# A nanobody against the exodeoxyribonuclease 7 small subunit

The target is the exodeoxyribonuclease 7 small subunit from *Dialister*.

Target sequence: METEKMSFEEGLQSLKEQVAMLEKGNLPLDEALKVFRDAVDVGRFCNKKLEMAETEVQKIVEDADGFTLEDFEEK

Starting nanobody, numbered sequentially along the chain: QVQLVESGGGLVQAGGSLRLSCAASGSISSIYSMGWYRQAPGKERELVAAILSVSGSTYYADSVKGRFTISRDNAKNTVYLQMNSLKPEDTAVYYCAADDLELDRQYWGQGTQVTVSS

The predicted pose of the binder on its target:
Amino acid sequence: METEKMSFEEGLQSLKEQVAMLEKGNLPLDEALKVFRDAVDVGRFCNKKLEMAETEVQKIVEDADGFTLEDFEEK
Amino acid sequence: QVQLVESGGGLVQAGGSLRLSCAASGSISSIYSMGWYRQAPGKERELVAAILSVSGSTYYADSVKGRFTISRDNAKNTVYLQMNSLKPEDTAVYYCAADDLELDRQYWGQGTQVTVSS
Repeated sequence: METEKMSFEEGLQSLKEQVAMLEKGNLPLDEALKVFRDAVDVGRFCNKKLEMAETEVQKIVEDADGFTLEDFEEK
Repeated sequence: QVQLVESGGGLVQAGGSLRLSCAASGSISSIYSMGWYRQAPGKERELVAAILSVSGSTYYADSVKGRFTISRDNAKNTVYLQMNSLKPEDTAVYYCAADDLELDRQYWGQGTQVTVSS
């Protein structure tokens, strides 16, 4: 699955599905590892989307406060 | 409720091919996985192939890897099992199954017989 075109909500749903598939326990080892690797990739994608959303929220707050903050380390 | 209708089974010579179809209808929004299981006389039902709803990722039993391909047509809510290089050991009743994440429930079709003659 190519995660670059996935929404955050689709990523979370995909992760739920992958965990459910692993919990069924009816896959051969190689296929179970494939599910796990796919889940790790989706999880990384979801974390990146969350980081980008946090950055956008900070910019909105800075604009609403009437001044510009140079980076988030000072907060 | 989810209804699953299989088709495409039949009698085929060893080395031949069949394509199974499973059409899903009803309350399918929380189905996370669809797939095929099979059961030969005197044996337990076993997973053959599965496809995940969102990712589209596919998974197979070792005994069918390289010979069977599961695929999905989202517009028709239908999954397919392309079975190539069939062997007499593939003879079984093949069942479509759908897994519901929210209800923690599995739905089954009525099954379609596949018979592979030597």

All structures and binding outcomes described here come from computation rather than measurement.

## The margins of CDR2 and CDR3

The first mutant changes the nanobody's glycine 56, a CDR2 residue that grazes the target's Met1, to arginine. The change is predicted to be neutral, and the starting design remains the incumbent, the best so far. Arg56 finds no lasting partner, and framework Lys65 stops packing against the target's Glu31.

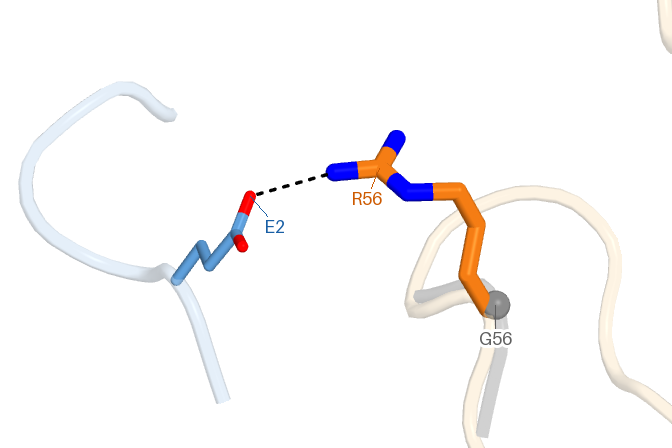
Glycine 56 to arginine near Glu2, with the old side chain gray, the new one orange and target residues blue. Each close-up shows one of several predicted models, with close polar atoms joined by dashes; the discussion ignores those that don't recur across predictions.

In CDR3, leucine 101, which rests against the target's Lys16, becomes methionine. This is predicted to be harmless, but is not kept. Methionine reaches both Lys16 and Glu17, apparently serving no better than the similarly hydrophobic leucine.

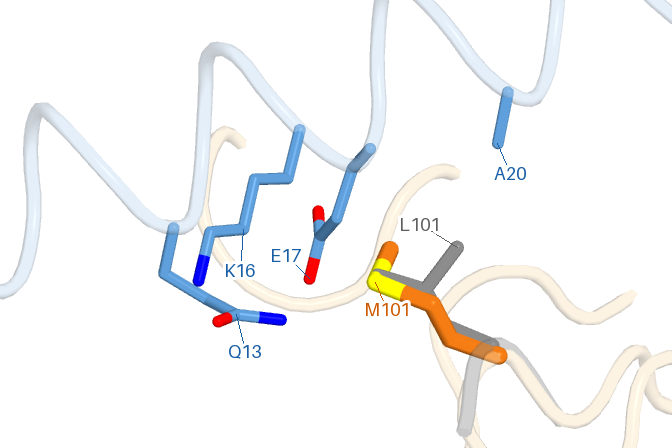
Leucine 101 to methionine, beside the target's Gln13, Lys16, Glu17 and Ala20.

Glycine 56, with its faint contact to the target's Met1, is next changed to asparagine. The mutant ranks level with the incumbent. Like arginine, asparagine makes no steady contact, suggesting that side chains here lie outside the interface.

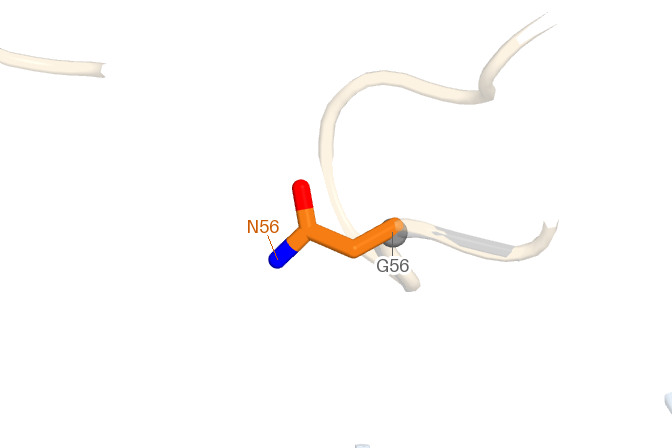
Glycine 56 to asparagine, with no target residue near enough to draw.

## CDR2 and the target's N-terminal half

Leucine 52 of CDR2 lies against the target's Gln18 and Met21. Changing it to tryptophan brings a predicted loss. No reliable bound arrangement emerges, perhaps because the indole is too large for the space leucine fills.

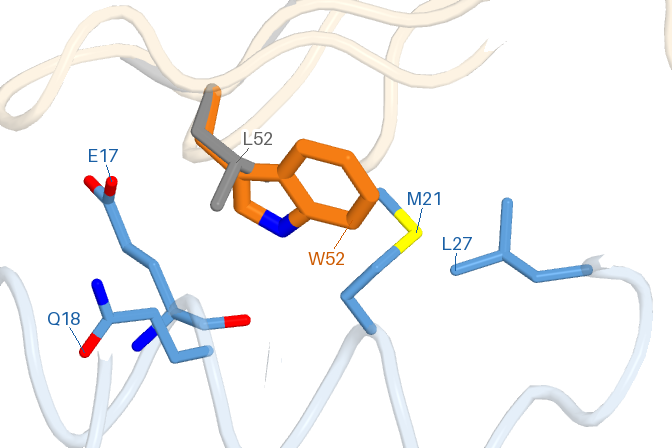
Leucine 52 to tryptophan, overlaid on the earlier design's pose beside the target's Glu17, Gln18, Met21 and Leu27.

One mutant combines serine 53 to threonine with aspartate 99 to glutamate. The serine, in CDR2, makes a backbone hydrogen bond to the target's Glu17, while the aspartate, in CDR3, forms a salt bridge with its Lys24. The pair is predicted to be tolerated, without displacing the incumbent. Both interactions survive, as befits changes that preserve a hydroxyl and a negative charge, and Glu99 also packs against Lys24.

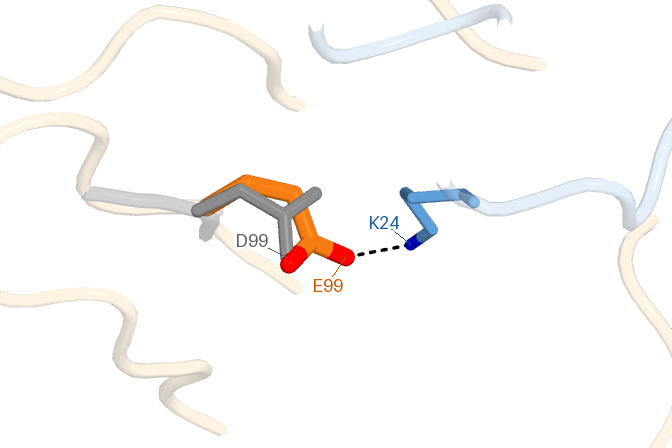
Aspartate 99 to glutamate, with the target's Lys24.

Serine 55 of CDR2, which only brushes the target's Met1, Ser14, Glu17 and Gln18, becomes methionine. The result is a large predicted gain, and this mutant becomes the incumbent. Met55 packs against the target's Met1 and Met6 and forms a backbone-to-backbone hydrogen bond with Met1. A long, flexible, nonpolar side chain probably gathers these N-terminal methionines into a hydrophobic cluster that serine could not support.

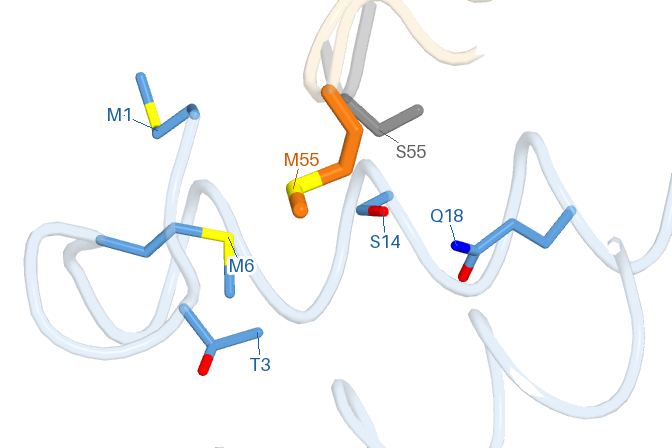
Serine 55 to methionine, among the target's Met1, Thr3, Met6, Ser14 and Gln18.

With Met55 in place, serine 53, hydrogen-bonded through the backbone to the target's Glu17, is changed to valine. The mutant ranks lower. The bond disappears, and Met55 trades the target's Met1 for Ser14 and Val42. Since similarly shaped threonine kept the bond, lost polarity is a likelier cause than branching.

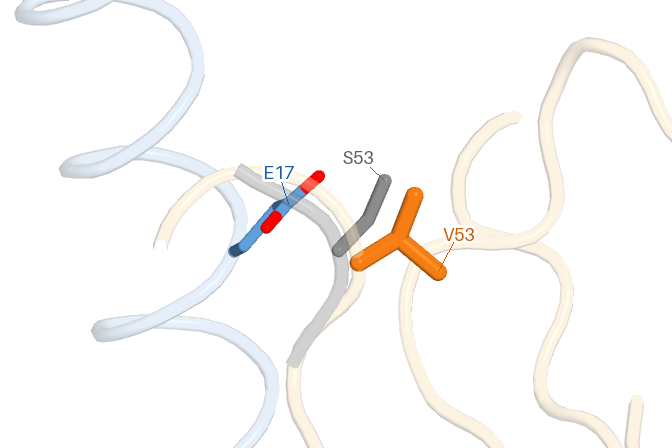
Serine 53 to valine, next to the target's Glu17.

## CDR2 and the target's central stretch

Leucine 52 to valine is paired with tyrosine 59 to glutamate. The leucine touches the target's Gln18 and Met21; the tyrosine, also in CDR2, lies across Glu31, Lys34 and Val35 and hydrogen-bonds to Asp38. The combination is predicted to be severely damaging, and yields no dependable pose. Nonpolar surface is removed and a carboxylate placed near two target acids, but blame cannot be apportioned between the changes.

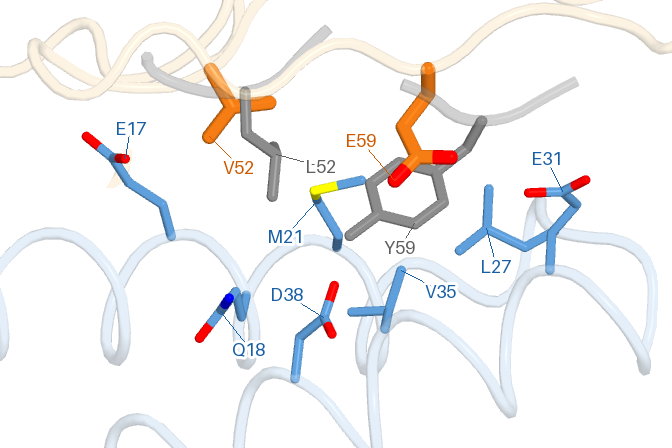
Tyrosine 59 to glutamate and leucine 52 to valine, with the target's Gln18, Met21, Glu31, Val35 and Asp38.

The next mutant changes only tyrosine 59, with its contacts from the target's Glu31 to Asp38, to arginine. A large predicted loss follows, again without a credible pose. A positive charge might seem suited to those acids, but the site probably depends on a flat ring and a well-placed hydroxyl.

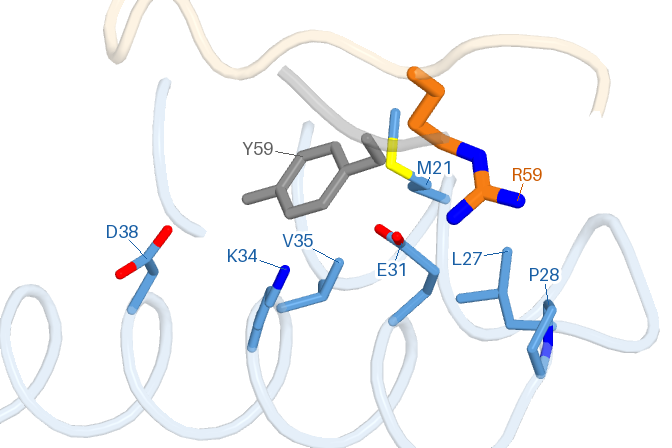
Tyrosine 59 to arginine, near the target's Leu27, Glu31, Lys34, Val35 and Asp38.

Serine 57, in glancing contact with the target's Asp38, becomes threonine. This is predicted to be strongly deleterious, and the complex cannot be placed with confidence. The original contact does not explain so large an effect, though the added methyl may crowd the interface or disturb CDR2.

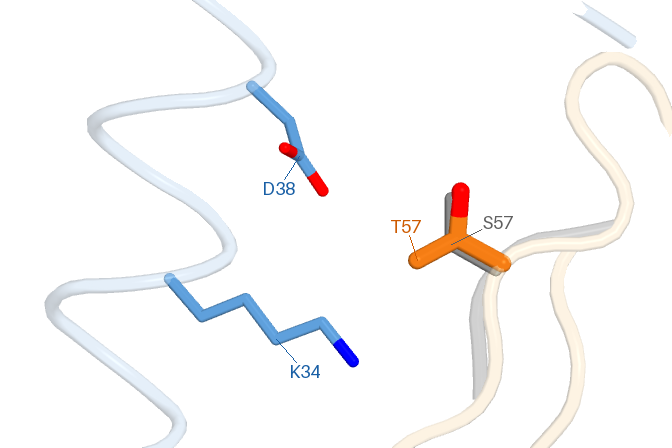
Serine 57 to threonine, beside the target's Lys34 and Asp38.

Tyrosine 59 to asparagine puts a small amide where the ring meets the target's Glu31, Lys34, Val35 and Asp38. The mutant ranks below the incumbent. Asn59 touches Leu27 and hydrogen-bonds to Glu31 but abandons the other three partners, while the nanobody's Leu52 loses Gln18. One new hydrogen bond apparently cannot replace broad aromatic packing.

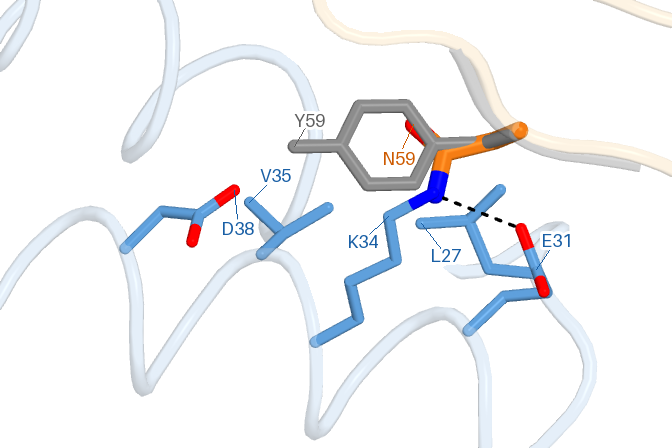
Tyrosine 59 to asparagine, with the target's Leu27, Glu31, Lys34, Val35 and Asp38.

## The surface around the target's Glu17 and Met21

Tyrosine 32 to alanine accompanies leucine 52 to valine. The tyrosine, in CDR1, covers the target's Glu17 and Ala20, and the leucine meets Gln18 and Met21. Together the changes are predicted to be harmful. Both smaller residues pack only against Glu17. Despite some new contacts elsewhere, framework Tyr37 loses its hydrogen bond to the target's Lys24, and Met55 no longer packs on Met1. Shrinking both side chains may let the nanobody shift, though neither change is isolated.

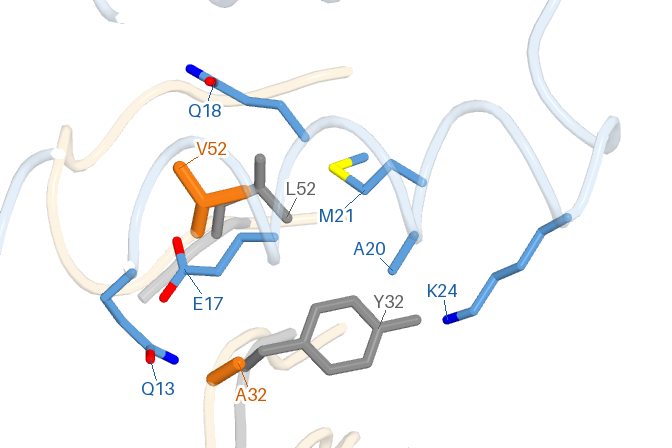
Tyrosine 32 to alanine and leucine 52 to valine, near the target's Glu17, Gln18, Ala20 and Met21.

Another mutant joins valine 54 to methionine with leucine 101 to asparagine. The valine, in CDR2, nestles among the target's Glu10, Gln13, Ser14 and Glu17, with a backbone hydrogen bond to the last; the leucine touches Lys16. The pair gives a predicted loss. Met54 keeps everything except the packing against Glu17, and Asn101 has no steady partner. Either loss of packing could be responsible.

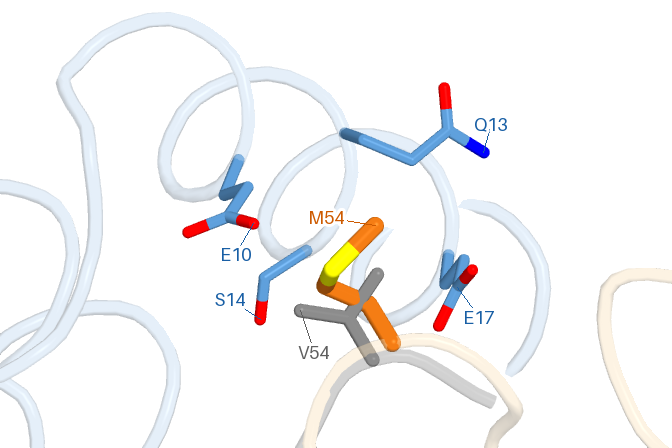
Valine 54 to methionine, among the target's Glu10, Gln13, Ser14 and Glu17.

Alanine 50, at the start of CDR2 and scarcely reaching the target's Met21, is changed to proline. This is predicted to be beneficial, and the mutant takes over as incumbent, carrying Met55 with it. Pro50 packs against Met21 and Leu27, and the nanobody's Tyr59 now touches Leu27 too. The compact ring probably fills a hydrophobic gap that alanine left open.

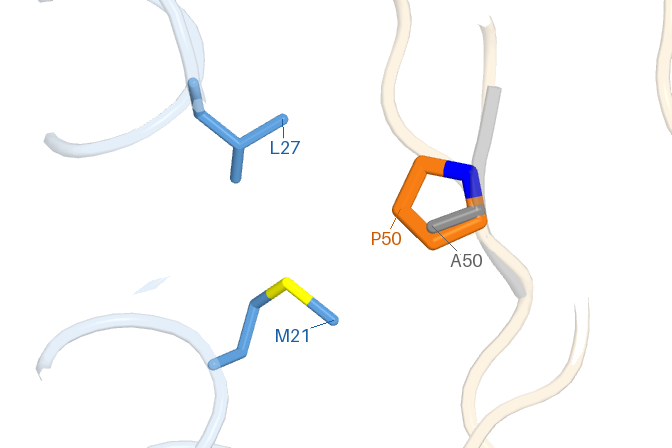
Alanine 50 to proline, with the target's Met21 and Leu27.

Serine 33 of CDR1, also just within reach of the target's Met21, becomes leucine. The mutant ranks far lower. Leu33 packs against Glu17 and Met21 and makes a backbone hydrogen bond to Glu17, but the nanobody's Tyr32 loses Ala20, and Tyr37 loses its hydrogen bonds to Lys24 and Asn26. The extra bulk may win local contacts by prying apart the neighboring interface.

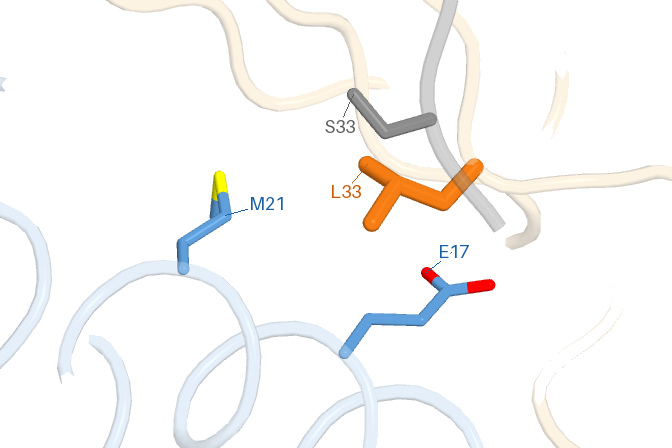
Serine 33 to leucine, beside the target's Glu17 and Met21.

Tyrosine 32, lying over the target's Glu17 and Ala20, is enlarged to tryptophan. The change is predicted to be neutral and is not retained. The indole additionally reaches Met21 and Lys24, but Leu52 swaps Met21 for Glu17, and Tyr37 loses its bond to Asn26. These gains and losses may cancel.

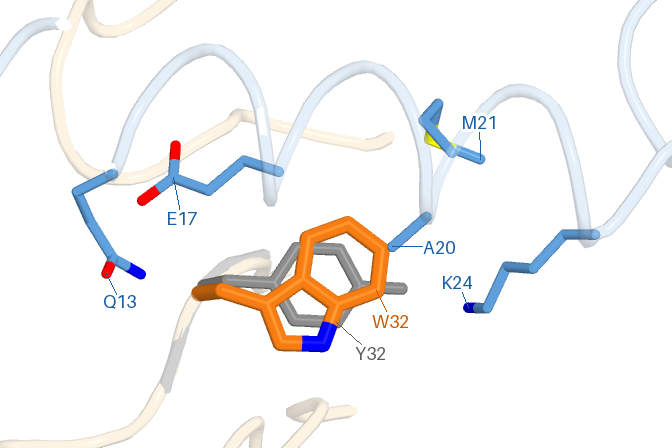
Tyrosine 32 to tryptophan, with the target's Gln13, Glu17, Ala20, Met21 and Lys24.

## Backbone contacts of CDR2 and the neighboring loops

Threonine 58 makes a backbone hydrogen bond to the target's Lys34. Changing it to tyrosine is predicted to be very harmful. Tyr58 holds no steady target contact, which suggests that a side chain can upset backbone placement without itself touching the target.

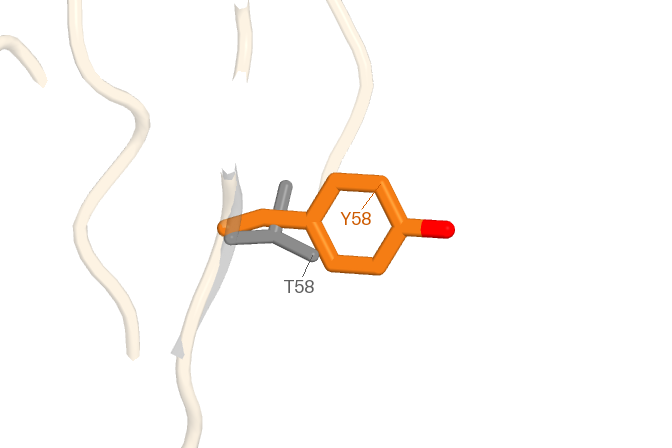
Threonine 58 to tyrosine, with no target residue close enough to show.

Serine 53 to aspartate is combined with leucine 101 to isoleucine, at positions that respectively hydrogen-bond to the target's Glu17 and pack against its Lys16. The mutant ranks alongside the incumbent, which stays. Both contacts persist. Asp53 brings a like charge close to Glu17, yet the pair shows no net penalty, perhaps because the backbone bond matters more.

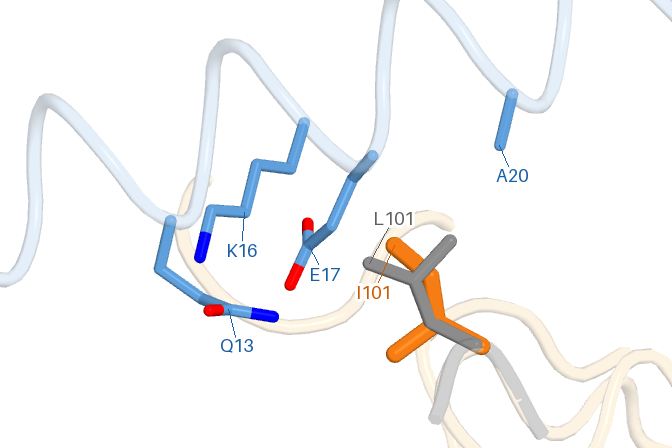
Leucine 101 to isoleucine, near the target's Gln13, Lys16, Glu17 and Ala20.

Tyrosine 32 to serine comes with serine 53 to asparagine. The ring covers the target's Glu17 and Ala20, and the original serine has its backbone bond to Glu17. The pair is predicted to be advantageous and becomes the incumbent. Ser32 still touches Glu17, Asn53 keeps the bond, and Leu101 gains Ala20. Meanwhile Leu52 moves from Met21 to Glu17, and Tyr37 loses both hydrogen bonds to the target. This mixed exchange does not readily explain the gain, and neither change can be credited alone.

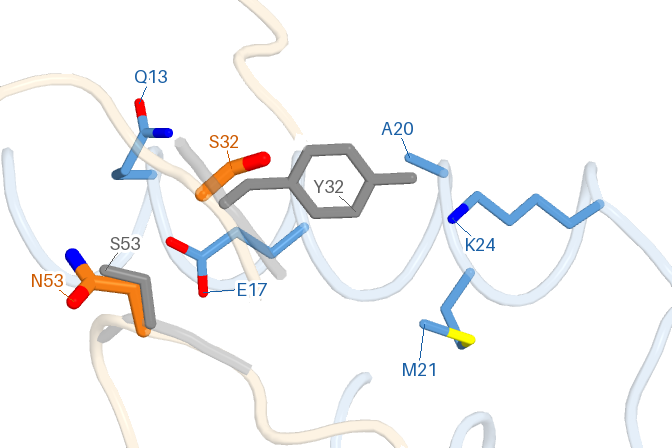
Tyrosine 32 to serine and serine 53 to asparagine, with the target's Gln13, Glu17, Ala20, Met21 and Lys24.

## The interface as a whole

The best design carries Ser32, Pro50, Asn53 and Met55. It ranks far higher than the starting nanobody, and its interface is predicted with confidence.

Final sequence: QVQLVESGGGLVQAGGSLRLSCAASGSISSISSMGWYRQAPGKERELVAPILNVMGSTYYADSVKGRFTISRDNAKNTVYLQMNSLKPEDTAVYYCAADDLELDRQYWGQGTQVTVSS

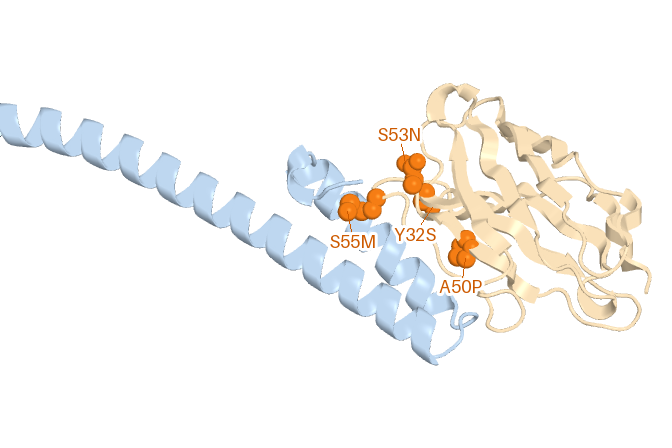
The final complex, with the target pale blue, the nanobody pale orange and the changed side chains as orange spheres.

The predictions favor an interface carried by CDR2. They reward methionine at 55 against the target's N-terminal residues and proline at 50 against its Met21 and Leu27. They favor keeping leucine at 52 and tyrosine at 59, whose ring spans the target's Leu27, Lys34 and Val35 while its hydroxyl can reach Asp38. Position 53 does best with a small polar residue that preserves the backbone bond to the target's Glu17, and Val54, changed only as part of a pair, packs alongside.

At the edges, the modelled complexes accept an acid at 99 for the target's Lys24 and a medium hydrophobic residue at 101 for its Lys16. Position 32 need not be aromatic, at least alongside Asn53, and neither change at 56 adds anything. The predictions disfavor extra bulk at 33, 52, 57 and 58, valine at 53, and charged or small replacements for Tyr59.